Interviewer: The target is an aminoglycoside phosphotransferase family protein from Bacteroidota.

Target sequence: MGTRKNIYYWKCDRPSAFFAIKEGNEGNAKEVQEELGVLLTNYFGSEHFSLSSAGGQGNHLTFLASRNNESYFVRVENGPEKDDYMEVETTIINRVHDIGIPTPNIYAVDSSRIKYDFAWQIMENVEFSDLNRIYKSHKLQTRTVMRELGTYIARWQSISTDGFGPYNSDILRVDGRLEGLHSTYRDYYMLNIEKHFDFLVQHSFLTKEKADSFLGAVVANLKFLDISRGCLVHKDLALWNVLGTEDCIKAVIDWDDTISGDPTDDISLMACFHSKEEMNALIEGYQEIKPLPENFIPRFWLHLMRNMLFKAVIRVGAGYFKKDSNYFLINSGSEGGLGLHNFTLSRLELAYEGLTELKSMDDL

Starting minibinder sequence: DNEKLKAVLEDDERFARVAKGLDENGLLTDQQQQELMKKLILEEFGIDLPDEQIAKAYGVYREANKAGFE

Backbone model:
């Protein structure tokens, strides 16, 4: 069983990162579905249910089950790393649910791989669209939902954590404590950062000179990462991980990247995608609950840099910049992968300018 | 069936029109979106893909939408 000690972000740093999709999920899903049939028969106490692939891409295989007019979302982790973070995720979902954050109900989880050669989780099927699709259809009351999300971000930061980075699953299982694997936040933040920049240089996304300048700006500001304690950070926050309506959040999903970290991180992660005006609404919501962290501005730019860096690694590794406009047509305009490339680079450059020239968020 | 899915995914112009139809219906759930996609692919390509192949095509659409998010 792998530990997440050397993981800054799972998709970038897992041992099998950047595997081609053509063999993995596709080649294994039918066998998993057959075994899930047996598993669910035992779970329901009946053979009378339907089961089909849910059609997602991501870290997990996903399925939809239906029985007695109820539907269930089923997730499977069958990667070679035999990761057990699905149980960490379940505990965190239950804890944020208990303080009023909308989340799916989790009915069962097992990451032991004793009875089946995979980890699995059965949860409520939340029958709402994600806010990203509502946004792209020009129907989202964006400022309203961003404000609401800001209140939830502030609220889940009230959950006590120790240490920094990904949580120790053994400590959580034995003692019930959320304790990160790193003793300082700086150690977690800097984890693999040179490897990530080197990857972008190797693949000609950045010159060595630019990568060195960006890293230099981070290093010059490291003092702002010396926080005394962490908080619960979602770490994968984006409108596609928020389910709801035109004006209301119904669930925050996909908590399997969660860490103990800087309260600024989830805010700056949303800034990877959103305008100044949309971010102002999110910050208004956050401030209804608690004040922004001390030294927020430099910490914001540090986290924008780090978050855009790992997103750039993913986009390069998945080959997204080499897709023509037709691959990303509606959402990338006529430029497709080139548009995404320019956006990714411009956000990294903006974070660099924020750190070196001390710009306010007005320049986002 | 795999050849039919490949033909759909590699025809950028027609797949883009399918994707546009989905984008115009952003309030639909994932399941409803997949039902719509099946209808739109039949209309654009004359191909009636099985549900598991629709789920794969939908995954491609969903991932492309994330990458294109502003």
């Amino acid at each position: 069983m792998g530990t997440r000690k050397n993981i800054y972000y799972w998709k970038c740093d897992r041992p099998s990162a950047f595997f081609a999709i053509k063999e993995g999920n596709e080649g294994n899903a039918k066998e998993v579905q057959e075994e899930l049939g047996v598993l669910l028969t035992n779970y329901f106490g009946s053979e009378h249910f339907s089961l089909s692939s849910a059609g997602g891409q991501g870290n997990h295989l996903t399925f939809l089950a239906s029985r007695n007019n109820e539907s269930y979302f089923v997730r499977v982790e069958n990667g070679p790393e035999k990761d057990d973070y699905m149980e960490v995720e379940t505990t965190i979902i239950n804890r944020v649910h208990d303080i009023g954050i909308p989340t799916p109900n989790i009915y069962a989880v097992d990451s032991s791989r004793i009875k089946y050669d995979f980890a699995w989780q059965i949860m409520e099927n939340v029958e709402f669209s994600d806010l990203n699709r509502i946004y792209k259809s020009h129907k989202l009351q964006t400022r309203t939902v961003m404000r609401e999300l800001g209140t939830y971000i502030a609220r889940w930061q009230s959950i006590s954590t120790d240490g920094f980075g990904p949580y120790n699953s053994d400590i959580l299982r034995v003692d019930g404590r959320l304790e990160g694997l790193h003793s300082t936040y700086r150690d977690y933040y800097m984890l693999n950062i040179e490897k990530h920049f080197d990857f972008l240089v190797q693949h000609s996304f950045l010159t060595k000179e630019k990568a060195d300048s960006f890293l230099g700006a981070v290093v010059a500001n490291l003092k702002f990462l010396d926080i005394s304690r962490g908080c619960l950070v979602h770490k994968d926050l984006a409108l596609w991980n928020v389910l709801g309506t035109e004006d209301c959040i119904k669930a925050v999903i996909d908590w399997d990247d969660t860490i103990s970290g800087d309260p600024t991180d989830d805010i700056s992660l949303m800034a990877c995608f959103h305008s100044k005006e949309e971010m102002n609404a999110l910050i208004e919501g956050y401030q209804e609950i608690k004040p922004l962290p001390e030294n927020f501005i430099p910490r914001f730019w540090l986290h924008l840099m780090r978050n855009m860096l790992f997103k750039a690694v993913i986009r390069v590794g998945a080959g997204y910049f080499k897709k023509d406009s037709n691959y990303f047509l509606i959402n990338s305009g006529s430029e497709g992968g080139l548009g995404l490339h320019n956006f990714t680079l411009s956000r990294l450059e903006l974070a660099y300018e924020g750190l070196t020239e001390l710009k306010s968020m007005d320049d986002l | 069936d795999n050849e039919k899915l490949k033909a759909v995914l590699e025809d950028d112009e027609r797949f883009a029109r399918v994707a546009k139809g989905l984008d115009e219906n952003g309030l639909l759930t994932d399941q409803q979106q997949q039902e719509l996609m099946k209808k739109l692919i039949l209309e654009e390509f004359g191909i009636d893909l099985p549900d598991e192949q629709i789920a794969k095509a939908y995954g491609v659409y969903r991932e492309a939408n994330k990458a294109g998010f502003e």

All structures and binding effects here are computed predictions, not experimental findings.

True or false: with Ala55Ile, Glu63Gly and Phe69Val, the binder is predicted to bind less tightly than its parent, the starting design.

Designer: True, predicted binding is weaker, so the parent stays. Its Phe69 rests against target Asn132, Tyr135, Lys136, Trp240 and Phe273, its Glu63 hydrogen-bonds to target Tyr320, and its Ala55 only grazes the surface. The variant cannot be placed reliably. Valine offers less packing surface and glycine can loosen a helix, but no single change can be blamed.

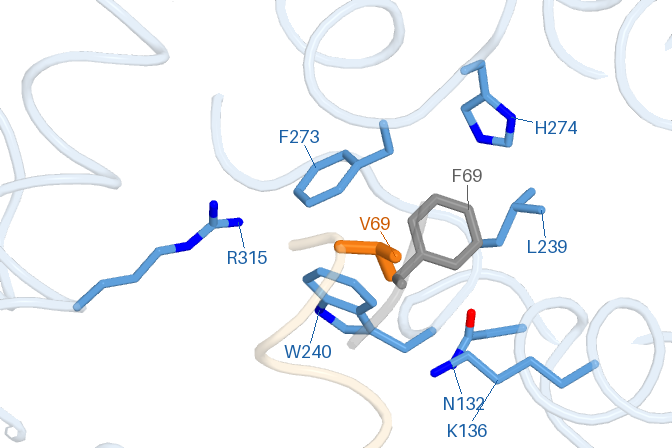
Phe69Val laid onto the parent's pose, with the old side chain gray, the new one orange and target residues, including Trp240 and Phe273, blue. Only one of the repeated predictions is pictured each time, with dashes for its possible hydrogen bonds; the text follows the consensus of the predictions, so the two can differ.

Interviewer: Describe how predicted affinity responds to Phe69Leu with Glu70Leu.

Designer: It holds steady, and the parent stays. The binder shifts, and its Leu69 finds a different patch, including target Tyr320, Tyr327, Phe328 and Leu340. Binder position 70, previously hardly engaged, also meets target Tyr327. The new packing may compensate for the lost phenylalanine.

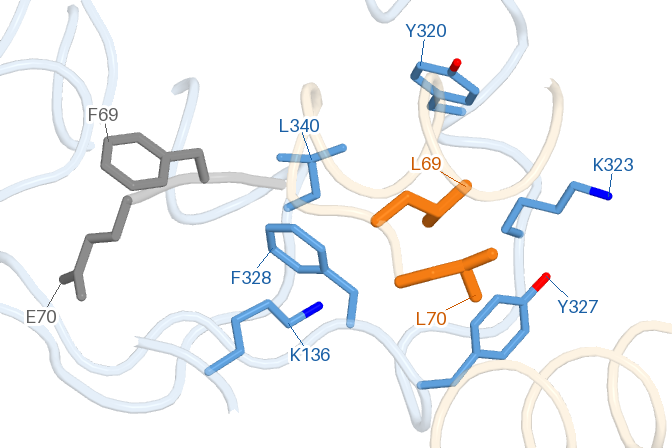
Phe69Leu and Glu70Leu near target Tyr320, Tyr327 and Phe328, with the old binder laid onto the new pose.

Interviewer: Tell me whether Gln33Tyr, Gly59Asn and Ala67Ser together improve or spoil modelled binding.

Designer: They spoil it badly in the prediction and are dropped. The parent's Ala67 sits against target Tyr320, where a polar serine might fit less well, while its Gln33 and Gly59 make only glancing contact. Without a dependable structure for the variant, the cause stays open.

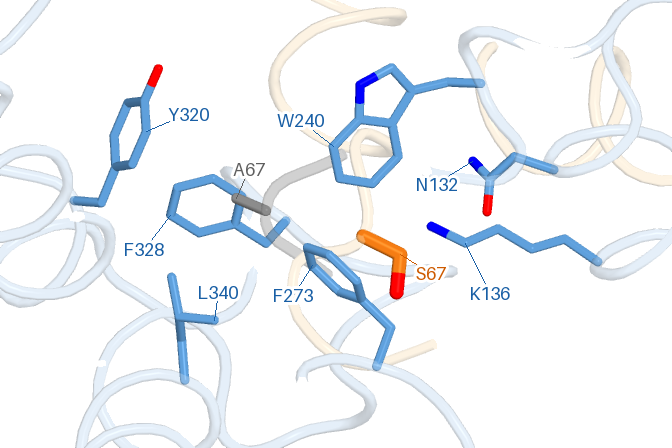
Ala67Ser laid onto the parent's pose, near target Trp240, Tyr320 and Phe328.

Interviewer: Are Gly59Asn, Asn65Asp and Glu70Leu predicted to make the binder stickier?

Designer: Yes, it is modelled as stickier and becomes the parent. In a shifted pose, binder Asn59 hydrogen-bonds to the backbone of target Gly56. Binder position 65 exchanges a backbone hydrogen bond to target Lys136 for a salt bridge with it, and also bonds to target Asn132. Binder Leu70 pairs backbone to backbone with target Asn331. An amide suits an exposed glycine loop and an acid suits lysine, though their contributions cannot be separated.

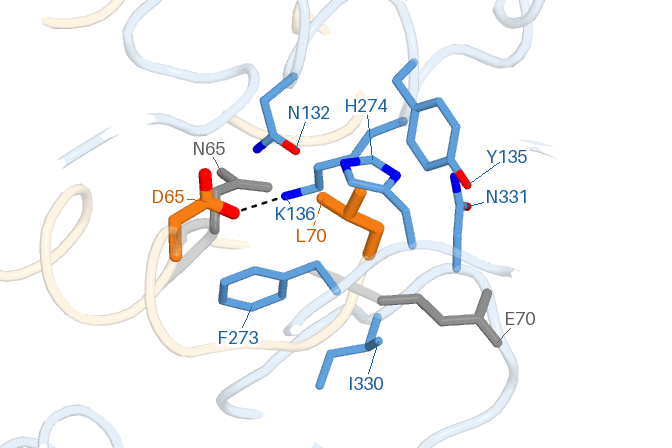
Glu70Leu and Asn65Asp beside target Asn132, Lys136 and Asn331.

Interviewer: What do Ala16Ser and Asn25Arg do to predicted binding?

Designer: Predicted binding strengthens, and both are kept. Binder Ala16 lies against target Asn326 and Tyr327. Serine stays against the ring and adds a hydrogen bond to the Asn326 backbone, at little cost in bulk. Binder residue 25 has no lasting contact either way, so serine is the likelier contributor, although contacts around target Arg133 rearrange too.

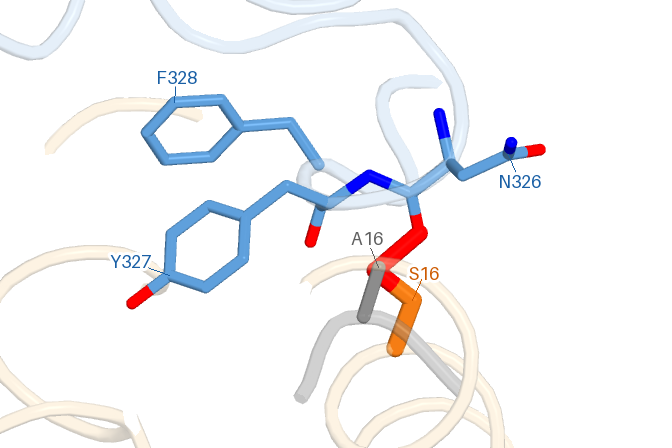
Ala16Ser beside target Asn326, Tyr327 and Phe328.

Interviewer: Do Gln33Phe and Arg62Val sacrifice computed binding strength?

Designer: Yes, computed strength drops sharply, so the parent stays. Its Arg62 forms a salt bridge with target Asp130 and bonds to the backbone of target Trp240, while its Gln33 hydrogen-bonds to target Arg133. The variant has no trustworthy pose, but neither new side chain could make those bonds.

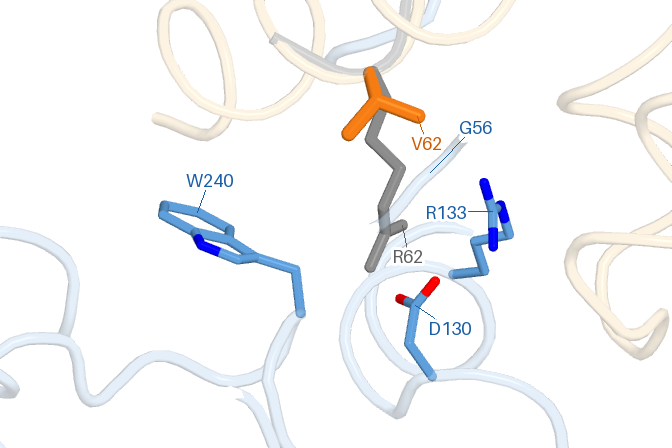
Arg62Val near target Asp130, Arg133 and Trp240.

Interviewer: True or false: the variant with Arg62Leu and Glu63Leu is expected to bind less tightly than the parent.

Designer: True, it is predicted to bind far less tightly and is discarded. In the parent, Arg62 pairs with target Asp130 and Glu63 with target Lys11. Leucines cannot supply those salt bridges, which plausibly explains why no convincing pose emerges.

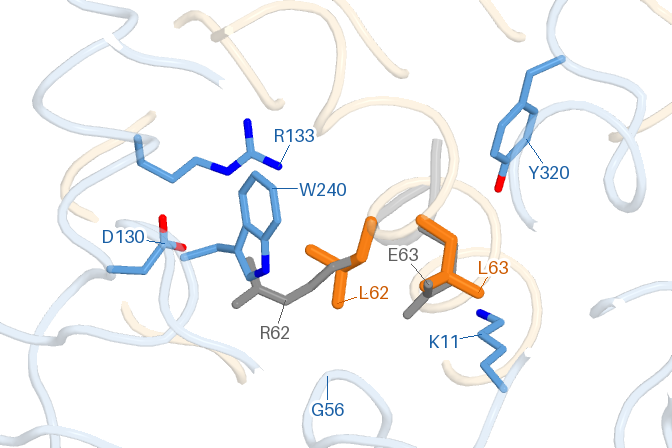
Arg62Leu and Glu63Leu laid onto the parent's pose, near target Lys11 and Asp130.

Interviewer: Describe the effect of Leu70Gly on predicted affinity.

Designer: Predicted affinity holds steady, and the parent keeps its leucine. Binder Leu70 bonds to target Asn331 through the backbone, whereas glycine merely brushes that area. The leucine side chain seems to add little at this end of the chain.

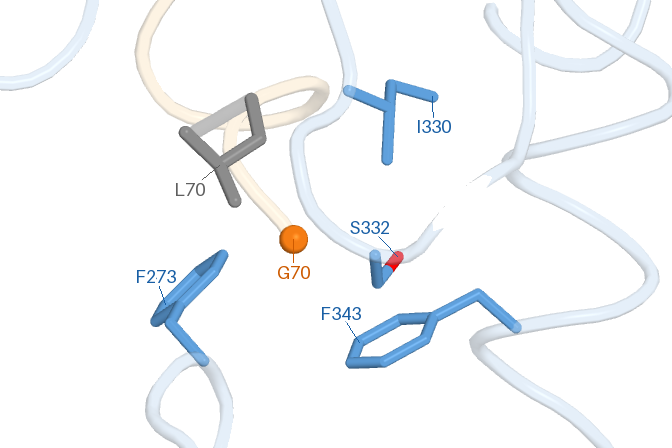
Leu70Gly near target Phe273, Ile330 and Ser332, with the old binder laid onto the new pose.

Interviewer: Do Glu13Asp, Ala55Leu, Glu63Ile and Leu70Arg tend to improve or spoil modelled binding?

Designer: They spoil modelled binding severely, and none is kept. Isoleucine cannot reproduce binder Glu63's salt bridge to target Lys11, and leucine may crowd target Ser53 and Ala54, where binder Ala55 fits. Both are inferences, since the variant's placement is uncertain and the changes come together.

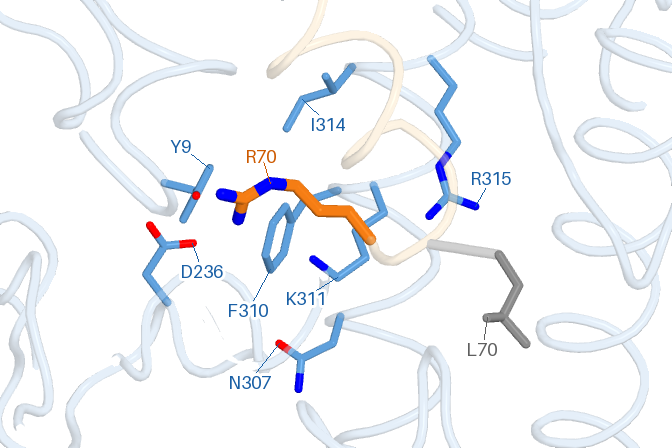
Leu70Arg laid onto the parent's pose, with target Asp236, Phe310, Lys311 and Arg315.

Interviewer: Do Leu27Ala, Glu52Asp, Arg62Lys and Leu70Gly make the binder stickier in the prediction?

Designer: Yes, it is predicted to be stickier, and this is the new parent. Binder Lys62 preserves the salt bridge with target Asp130, Ala27 still meets target Ile134, and Asp52 remains peripheral. The backbone of binder Gly70 now bonds to target Tyr135 and Asn331. Flexibility might help there, but glycine alone makes no clear difference, so the gain belongs to the combination.

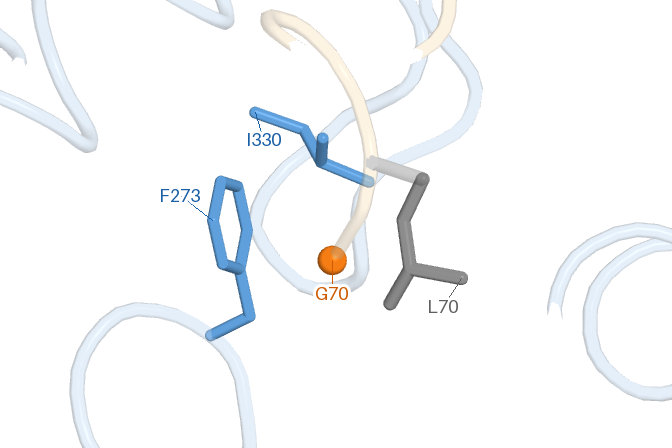
Leu70Gly near target Phe273 and Ile330, with the old binder laid onto the new pose.

Interviewer: What does Gln33Ala do to computed binding?

Designer: It strengthens computed binding and is carried forward. Binder Gln33 hydrogen-bonds to and leans on target Arg133, while alanine makes no lasting contact. Binder Leu28 now settles against that arginine, and binder Ala64 against target Tyr327. Giving up a hydrogen bond may let the surrounding surfaces fit better.

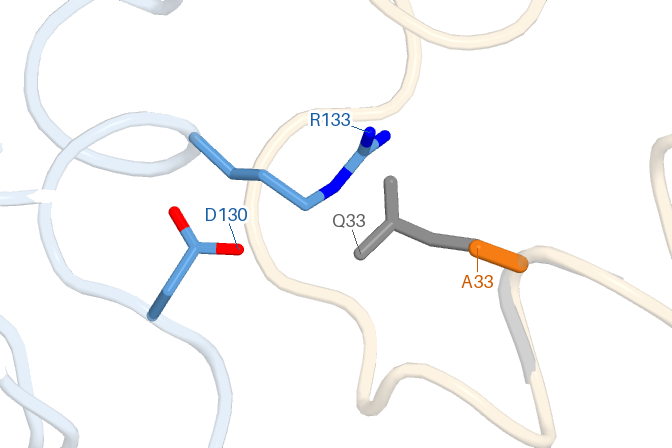
Gln33Ala beside target Asp130 and Arg133.

Interviewer: Does Arg25Asn sacrifice predicted strength?

Designer: No, predicted strength is preserved, and the parent stays as it is. Binder Arg25 only skims target Arg133, and asparagine has no steady partner. That fits a position contributing little directly.

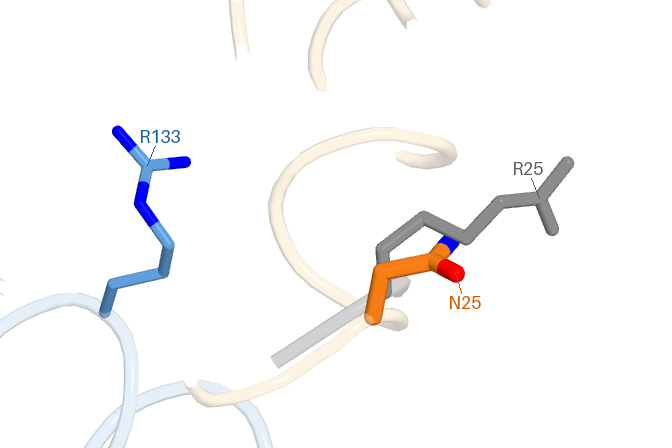
Arg25Asn near target Arg133.

Interviewer: True or false: Asp12Glu, Arg25Asn, Ala33Gln and Asn59Ser give looser predicted binding than the parent.

Designer: True, predicted binding is much looser, so all are dropped. Binder Glu12 retains the salt bridge to target Lys323 but loses aspartate's packing there and its bond to the backbone of target Asp324. Binder Ser59 still bonds to target Gly56 but no longer lies against Gly55. Restoring binder Gln33 also undoes a favorable change. Side-chain length may matter even where the chemistry is conserved.

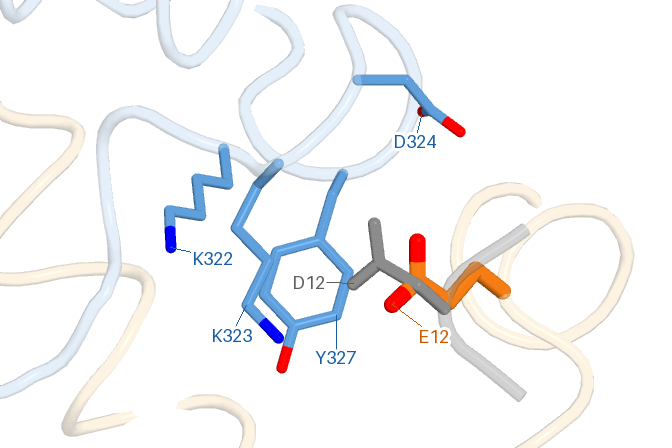
Asp12Glu beside target Lys323, Asp324 and Tyr327.

Interviewer: Describe what happens to predicted affinity with Leu28Glu and Gly70Leu.

Designer: Predicted affinity falls steeply, and the parent stays. The pose moves, and binder residue 28 keeps a backbone bond to target Ser129 but stops packing against target Arg133, gaining no salt bridge in return. Binder residue 70 loses its bond to target Ser332. Since leucine is tolerated at 70 in earlier parents, I suspect Leu28Glu, though this round does not isolate it.

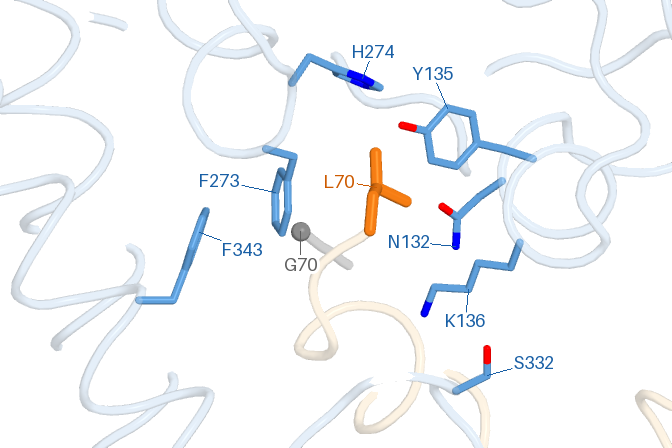
Gly70Leu near target Asn132, Lys136 and Ser332.

Interviewer: Tell me whether Ala64Tyr tends to improve or spoil modelled binding.

Designer: It seems to do neither in the model, so alanine stays. Both binder residues touch target Tyr320 and Tyr327. Tyrosine adds a hydrogen bond to target Lys323, but the backbone bond to Tyr320 disappears, as does some packing by binder Phe15, Ser16 and Asp23. The gains and losses may cancel.

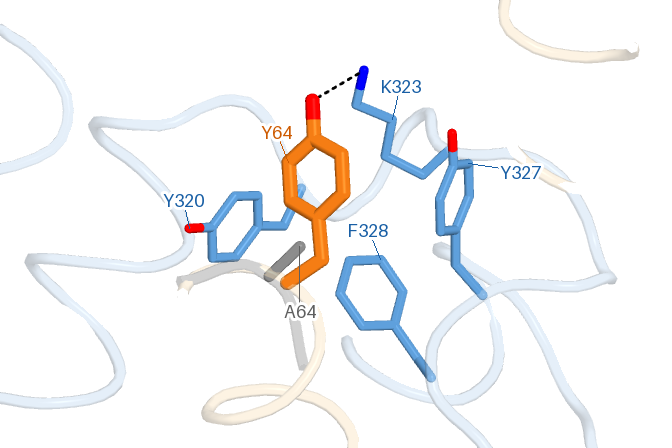
Ala64Tyr among target Tyr320, Lys323 and Tyr327.

Interviewer: Is Lys66Ile expected to make the binder stickier?

Designer: No, it is predicted to be about equally sticky, and lysine is retained. Isoleucine loses the hydrogen bond to target Gln57 but still rests on target Trp240. Hydrocarbon against that ring, which lysine's long stem also provides, may be enough.

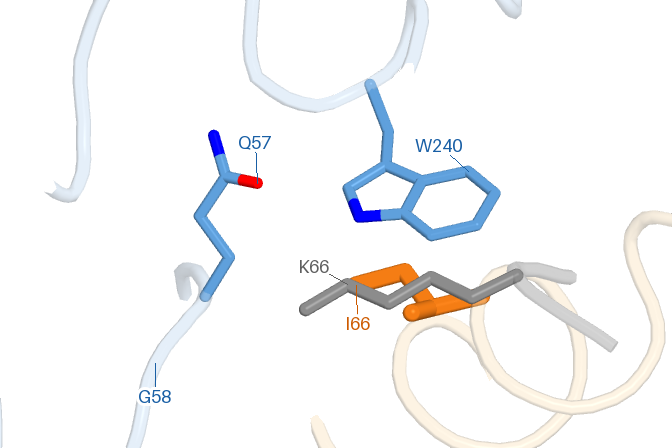
Lys66Ile beside target Gln57, Gly58 and Trp240.

Interviewer: What does Phe69Arg do to predicted binding?

Designer: Nothing notable; predicted binding holds steady and the parent stays. Binder Phe69 nestles among target residues including Tyr135, Leu239, Trp240 and Phe273, whereas arginine lies against target Phe343. Binder Phe15 and Ala19 pick up target Phe328, perhaps compensating. Well packed as it looks, the phenylalanine appears replaceable.

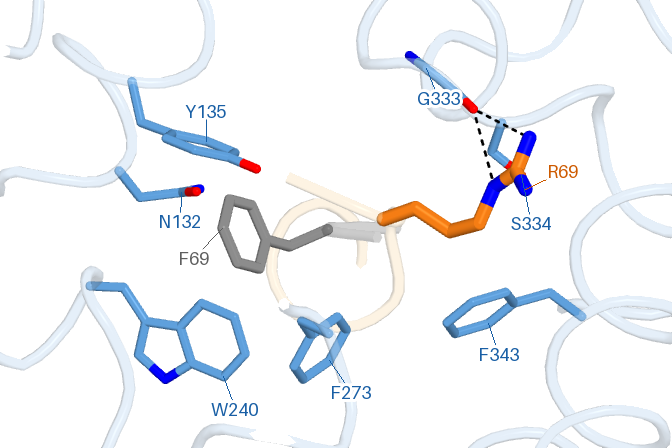
Phe69Arg with target Tyr135, Trp240, Phe273 and Phe343.

Interviewer: Which design comes out best overall?

Designer: The parent established by Gln33Ala, which is predicted to bind far better than the start, with a confidently modelled interface. It carries Ala16Ser, Asn25Arg, Leu27Ala, Gln33Ala, Glu52Asp, Gly59Asn, Arg62Lys, Asn65Asp and Glu70Gly.

Final sequence: DNEKLKAVLEDDERFSRVAKGLDERGALTDQQAQELMKKLILEEFGIDLPDDQIAKAYNVYKEADKAGFG

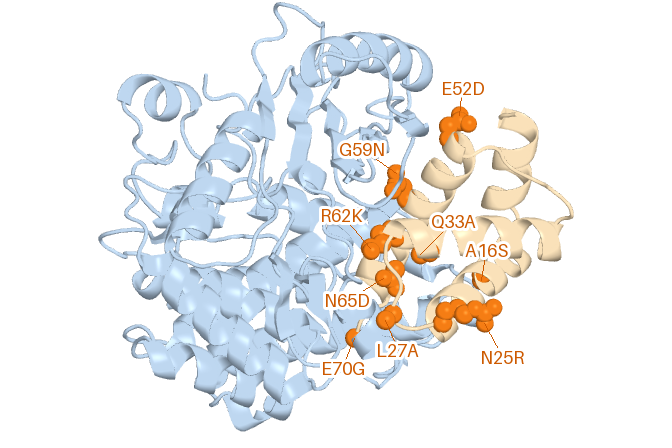
The whole final complex, with the target pale blue, the binder pale orange and side chains that differ from the start as orange spheres.

Interviewer: What does this target want from a binder?

Designer: The predictions favor matched charges along the binder's fourth helix: Lys62 for target Asp130, Glu63 for target Lys11 and Asp65 for target Lys136. They also favor compact polar side chains against the target's loops, with binder Asn59 at target Gly55 and Gly56, and binder Asp12 and Ser16 along target Lys323 to Tyr327. Around target Arg133, they prefer a small residue at binder position 33 and, less certainly, a hydrophobic one at 28.

Binder positions 25, 64, 66, 69 and 70 tolerate the single changes tried. The predictions argue against stripping the charges from 62 and 63, adding bulk at 33 or 55, or placing an acid at 28, although most of that evidence comes from combined changes.